# Side-chain swaps in a minibinder against tRNA (cytidine(34)-2'-O)-methyltransferase

The target was tRNA (cytidine(34)-2'-O)-methyltransferase.

Target sequence: MLNIVLYEPEIPPNTGNIIRLCANTGFRLHIIEPMGFAWDDKRLRRAGLDYHEFTAVTRHHDYRAFLEAENPQRLFALTTKGTPAHSAVSYQDGDYLMFGPETRGLPASILDALPAEQKIRIPMVPDSRSMNLSNAVSVVVYEAWRQLGYPGAVLRD

Starting binder sequence: SEELEREIQEALRETSEDLIDLFKRNPVPGYERILELLRRGARGELTKEELKRRIREFIRREAPDVTDDVVDYAVELGDYLMDAVEEARRRH

Predicted structure:
Amino acid sequence: MLNIVLYEPEIPPNTGNIIRLCANTGFRLHIIEPMGFAWDDKRLRRAGLDYHEFTAVTRHHDYRAFLEAENPQRLFALTTKGTPAHSAVSYQDGDYLMFGPETRGLPASILDALPAEQKIRIPMVPDSRSMNLSNAVSVVVYEAWRQLGYPGAVLRD
Amino acid sequence: SEELEREIQEALRETSEDLIDLFKRNPVPGYERILELLRRGARGELTKEELKRRIREFIRREAPDVTDDVVDYAVELGDYLMDAVEEARRRH
């Protein structure tokens, strides 16, 4: 099973879209706290989520707690400073794909601790503005899912 | 009516609190002006589209380096406020 990790997400609609995406694709979702917002019934409804979708998310108190709980064997960080394109990675069952907060990206302390080949990027045309977080997650989820043959999907003729 | 005003003030308070939280992490100089825009929208002094446009223009001018995610969310809170106000007025 593939895992998406959101590091300290800040924008509720993005997180809501990603929760829905993971529910639709069977990816596990991890959030590394703090989130920049609180979730209550009103905010869940505003994001278009039901309570069941939200409670399926695994939450970790901080990055250290995430590492201790999950002990990821392969952890990829999405960063504009990454060298391999996201599509150049050969994804494997059990991989963790981590995304930073919308406004700051991942901390240097986290990135510096990762091997260079595990810091990956989504290619973009020159001089483009940063990609929306939920769009970036969707791009990577569907590339990784495709590579594994869409396990669990309903495919039509 | 008293109930209508209460509903409008609650929607205004909720969206204002969410914007304040957003701008704590994503500084926009003078963001109190955005809070004023929300109040004007809630009073019927701006249309929904005019409110959204002014929020976007203000952030792009005063903090051009914030990401599109921040701008879009602030605009969405304005959109949500105006929908809530319209719904409350329709019920009364």

All structures and outcomes here came from computational prediction, not from an assay.

## Binder helices 4 and 1 and the loop after helix 1

The first mutant put aspartate in place of Ala84, a residue of binder helix 4 with no steady target contact. It ranked better, and the swap was carried forward. Asp84 formed salt bridges with target Lys42 and Arg46, although binder Glu14 stopped packing against Lys42. The gain probably came from bringing a negative charge within reach of this basic target helix.

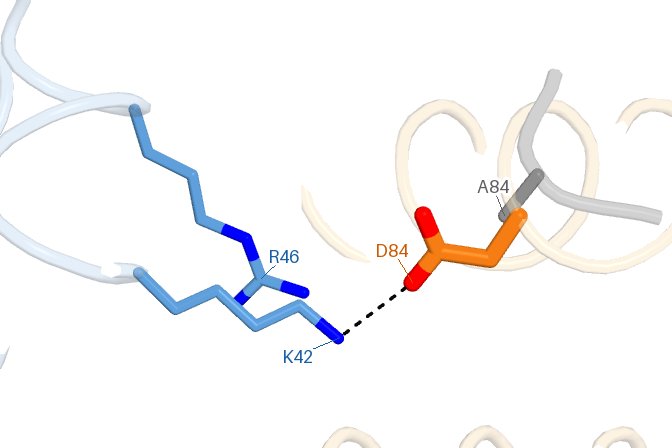
Aspartate (orange) in place of binder Ala84 (gray), with target Lys42 and Arg46 in blue. Here and below, any dashes link polar atoms that lie close in one sampled model; a bond that most other predictions lack is treated as absent in the text.

Methionine was next tried in place of Ile20, on binder helix 1, which had no lasting contact with the target. The ranking was about the same as for the best design so far, and isoleucine stayed. Methionine did not engage the target either, which likely explains the indifference.

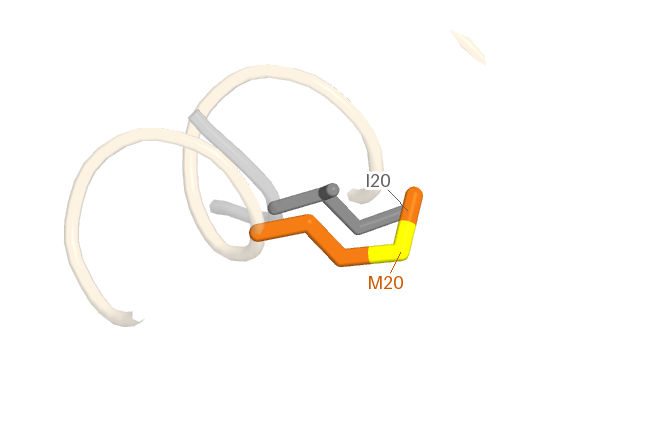
Methionine in place of binder Ile20, with no target residue near enough to be drawn.

Alanine in place of Asn26 shortened a binder loop residue that had rested against target Thr103 and hydrogen-bonded to it. The calculation favored this mutant, which became the best design so far. Ala26 still touched Thr103, without the hydrogen bond. Binder Arg25 and Arg60 gained packing against target Glu10 and Arg129, respectively, and binder Thr67 hydrogen-bonded to the backbone of target Glu102. The smaller side chain may have let the binder settle more closely.

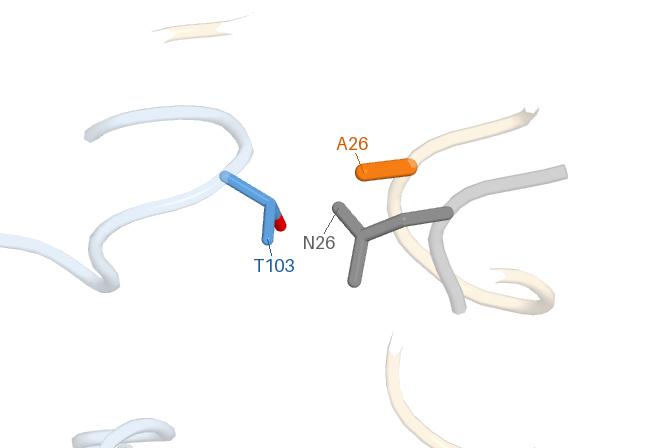
Alanine in place of binder Asn26, beside target Thr103.

## Around target Asn132, Arg129 and Pro12

Serine was put in place of Asp69 on binder helix 4. The aspartate had packed against target Glu102 and Asn132 and hydrogen-bonded to Asn14, Asn132 and the Leu133 backbone. This mutant ranked worse and was dropped. Ser69 kept only the bond to Asn132, and binder Arg60 and Thr67 also lost contacts. Serine, shorter and uncharged, probably could not span the polar site as a carboxylate did.

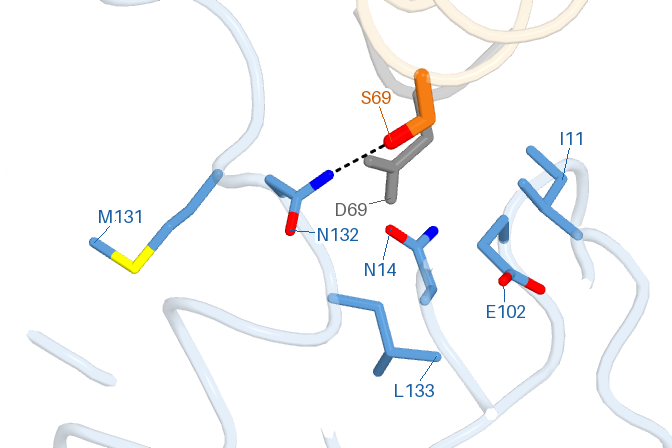
Serine in place of binder Asp69, among target residues including Asn14, Glu102, Asn132 and Leu133.

On binder helix 3, proline in place of Arg60 removed a side chain that lay against the similarly charged target Arg129. The ranking hardly moved, so arginine was retained. Pro60 had no steady target contact, but binder Val66 gained a backbone hydrogen bond to Arg129. That bond and the relief of repulsion may have offset the lost packing.

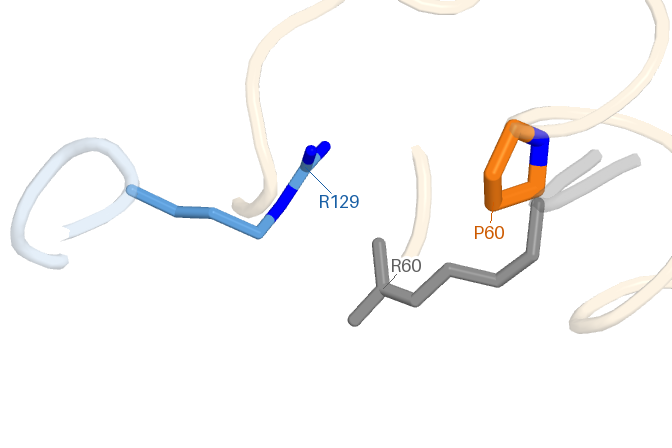
Proline in place of binder Arg60, near target Arg129.

Another mutant carried leucine in place of Tyr73, whose ring extended from binder helix 4 onto target Ile11, Pro12 and Pro13. It was disfavored by the calculation and set aside. Leu73 reached Ile11 and Pro13 but not Pro12, and contacts made by binder Arg60 and Thr67 disappeared. A broad aromatic ring seemed to cover this nonpolar patch better than a smaller, branched side chain.

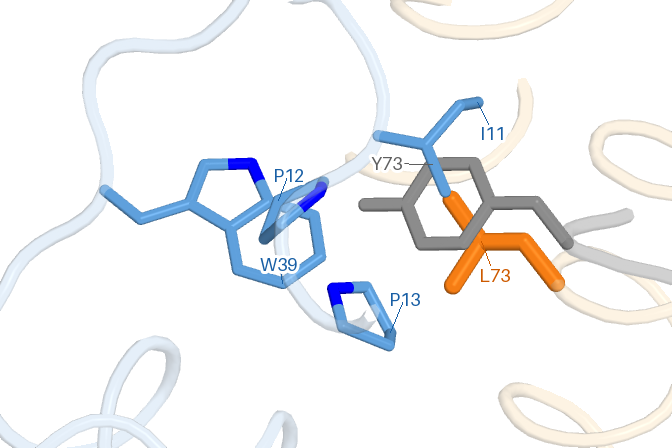
Leucine in place of binder Tyr73, with target Ile11, Pro12, Pro13 and Trp39.

## Facing target Glu10 and Pro13

Glutamate in place of Arg25 reversed the charge of a binder helix 1 residue that leaned on target Glu10 and Thr103. The mutant ranked worse and was not kept. Glu25 still touched Thr103 and formed a salt bridge with target Arg104, but it sat near the negative Glu10, while binder Asp69 came close to target Glu102. Repulsion between these acids probably outweighed the new bridge.

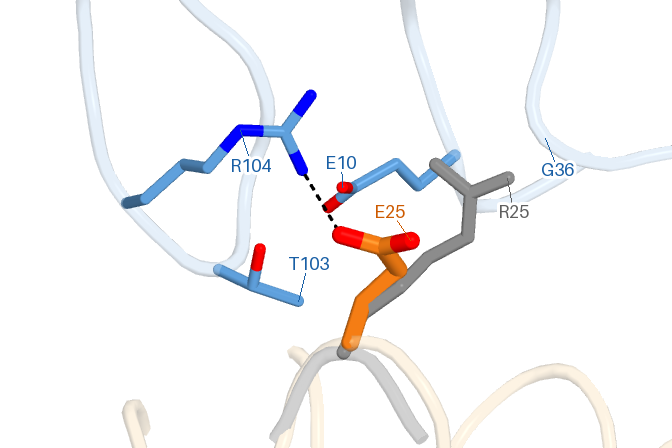
Glutamate in place of binder Arg25, with target Glu10, Gly36, Thr103 and Arg104.

Lysine in place of Arg25 offered a different basic side chain to the same target partners, Glu10 and Thr103. The calculation showed no clear preference, and Arg25 remained. Lys25 packed against Glu10 alone, suggesting that a long, positive side chain near that acid mattered more than touching Thr103.

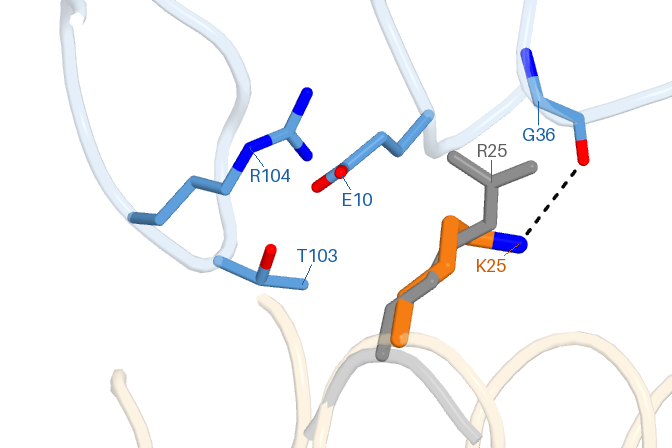
Lysine in place of binder Arg25, with target Glu10, Gly36, Thr103 and Arg104.

Tyrosine was introduced in place of Glu76, on binder helix 4, where the glutamate only grazed target Pro13. The mutant ranked level with the best design so far and was not adopted. Tyr76 packed against Pro13 and hydrogen-bonded to the backbone of target Arg46, and binder Glu14 regained its packing with target Lys42. The contacts did not explain why these additions brought no benefit.

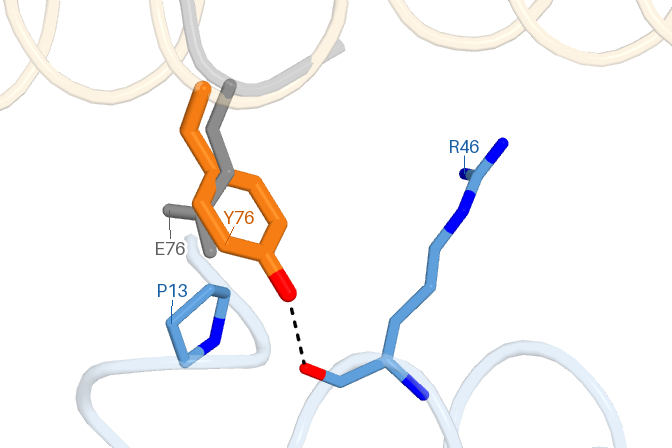
Tyrosine in place of binder Glu76, with target Pro13 and Arg46.

Leucine in place of Glu76 altered the same glancing contact with target Pro13. This swap ranked better and was carried forward. Leu76 packed against Pro13, and binder Tyr80 gained a backbone hydrogen bond with target Arg46. A nonpolar side chain plausibly suited the proline ring, but since tyrosine had also reached it, leucine's size or shape may have mattered as well.

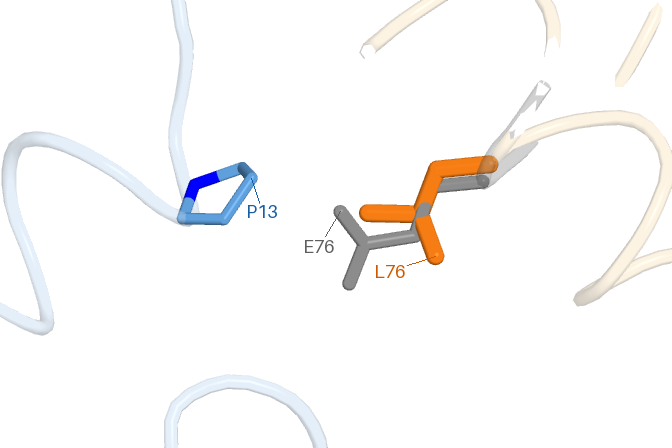
Leucine in place of binder Glu76, beside target Pro13.

Glutamine was then tested in place of Arg25. In the updated binder, this arginine packed and formed a salt bridge with target Glu10 while lying near the positive target Arg104. The calculation disfavored the swap, and it was discarded. Gln25 still touched Glu10 and hydrogen-bonded to Arg104, but the salt bridge was gone and binder Asp69 approached the like-charged target Glu102. A neutral amide apparently could not stand in for the positive charge.

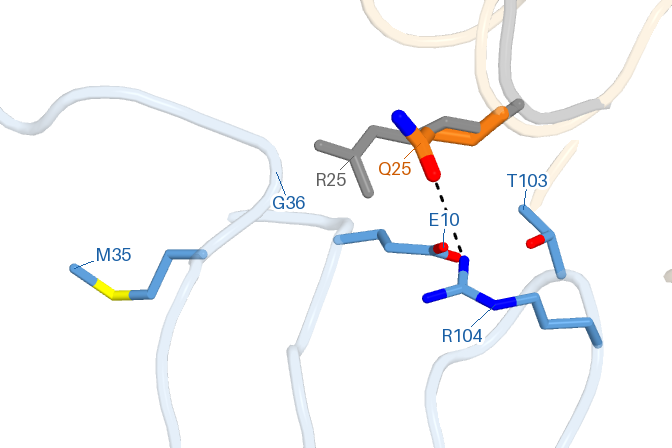
Glutamine in place of binder Arg25, among target residues including Glu10, Thr103 and Arg104.

## The start of binder helix 4 and the face of helix 1

Alanine in place of Val70 trimmed a binder helix 4 residue that only brushed target Ile11 and Thr103. The ranking was essentially unchanged, and valine stayed. Ala70 made the same faint contacts, and binder Thr67 gained packing against Thr103. Valine's extra bulk probably contributed little to the interface.

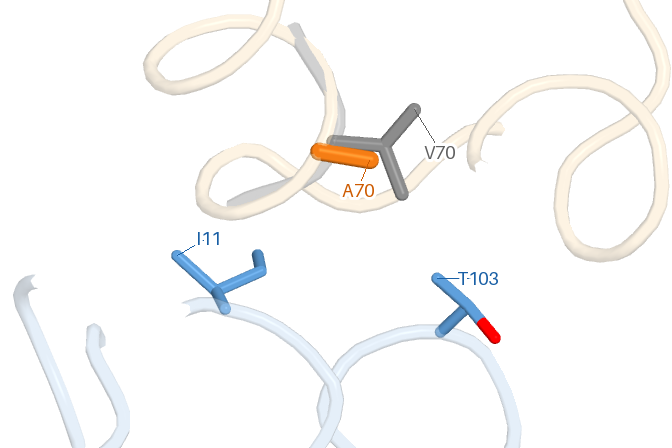
Alanine in place of binder Val70, with target Ile11 and Thr103.

Nearby on the binder, alanine was put in place of Asp68, which had packing and a salt bridge with target Arg129 and a backbone hydrogen bond with Ser130. Neither favored nor disfavored, this swap was left out. Ala68 kept only the backbone bond, while binder Arg25 gained packing against target Gly36 and a hydrogen bond to its backbone. Either the salt bridge was worth little or the new contacts made up for it.

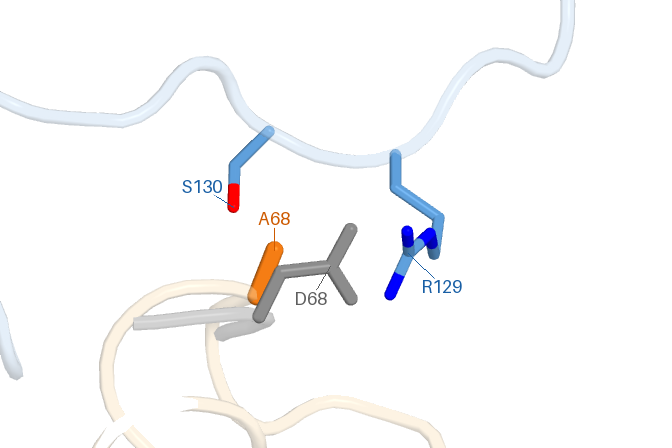
Alanine in place of binder Asp68, with target Arg129 and Ser130.

Valine in place of Arg25 set a short, nonpolar side chain where the binder's arginine had paired with target Glu10. It ranked worse, so arginine was kept. Val25 touched Glu10 without a salt bridge. Binder Ala26, Thr67 and Asp68 also lost contacts with target Thr103, Glu102 and Ser130, respectively. As with glutamate and glutamine, the missing positive charge was a likely cause, here perhaps compounded by a looser fit.

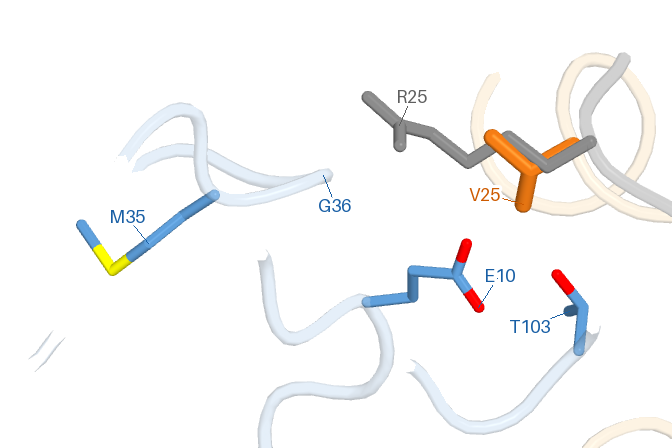
Valine in place of binder Arg25, with target Glu10, Met35, Gly36 and Thr103.

Glutamine in place of Glu14 neutralized a binder helix 1 residue that formed a salt bridge with target Lys42. The mutant ranked about even with the best design so far, which was retained. Gln14 had no persistent target contact. The bridge may have been dispensable because binder Asp84 also paired with Lys42.

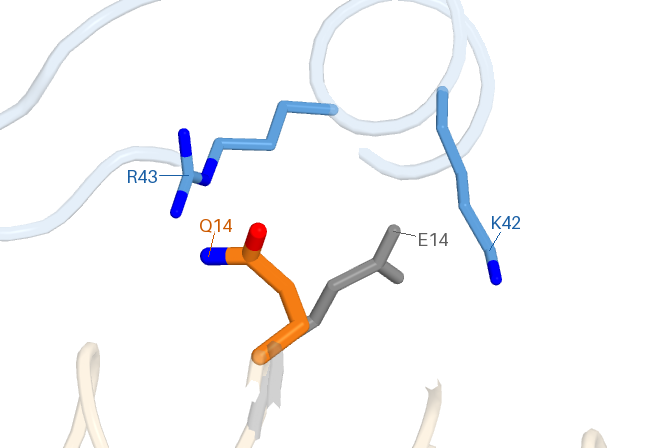
Glutamine in place of binder Glu14, with target Lys42 and Arg43.

Glycine in place of Asp69 removed the binder side chain that lay against target Glu102 and Asn132 and hydrogen-bonded to Asn132 and the Leu133 backbone. This mutant ranked far worse and was rejected. Gly69 made only marginal contact with target Ile11, and binder Ala26, Thr67 and Asp68 lost contacts too. Unlike serine, glycine preserved none of the position's hydrogen bonds, which probably explains the larger penalty, and its flexibility may also have loosened helix 4.

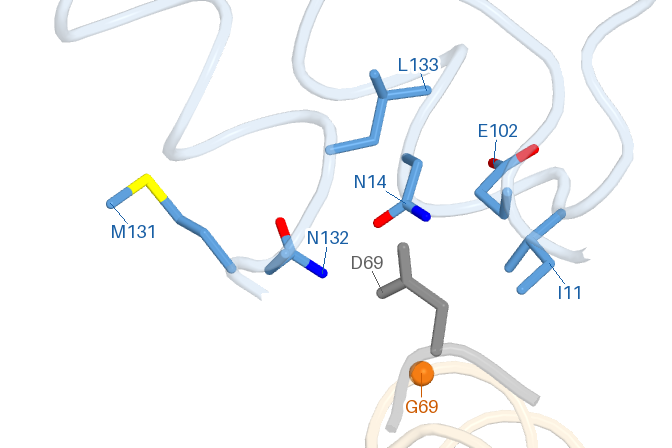
Glycine in place of binder Asp69, among target residues including Ile11, Glu102, Asn132 and Leu133.

## The interface as a whole

The best design overall combined aspartate in place of Ala84, alanine in place of Asn26 and leucine in place of Glu76. It ranked far better than the start, and its interface was predicted with confidence.

Final binder sequence: SEELEREIQEALRETSEDLIDLFKRAPVPGYERILELLRRGARGELTKEELKRRIREFIRREAPDVTDDVVDYAVLLGDYLMDDVEEARRRH

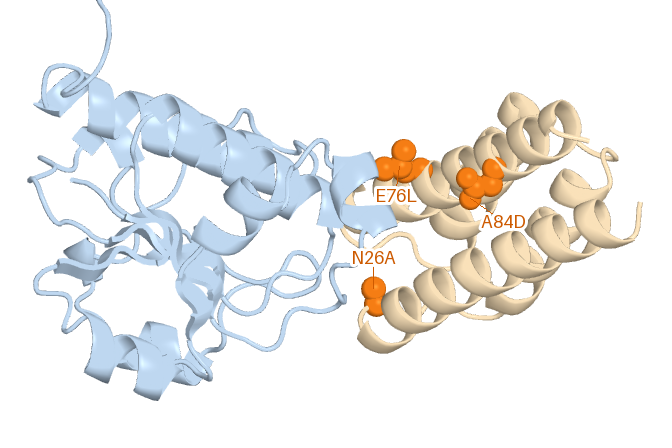
The final complex, with the target pale blue, the binder pale orange and the side chains that differ from the start as orange spheres.

The predictions favored a binder anchored by helix 4, with aspartate at position 69 to hydrogen-bond with target Asn132 and the Leu133 backbone. For the nonpolar target patch from Ile11 to Pro13, they preferred tyrosine at binder position 73 and leucine at 76. Aspartate at binder position 84 complemented target Lys42 and Arg46. Outside helix 4, they favored arginine or lysine at binder position 25, facing target Glu10, and a small alanine at 26, against target Thr103. Binder Asp18 and Tyr80 also contacted the basic target helix but were never varied.

The swaps tried at binder positions 14, 20, 60, 68 and 70 made little difference, even when a salt bridge was lost. The changes to avoid, according to the calculation, were removing the positive charge at binder position 25, trading the aromatic ring at 73 for leucine and, above all, stripping the carboxylate from position 69.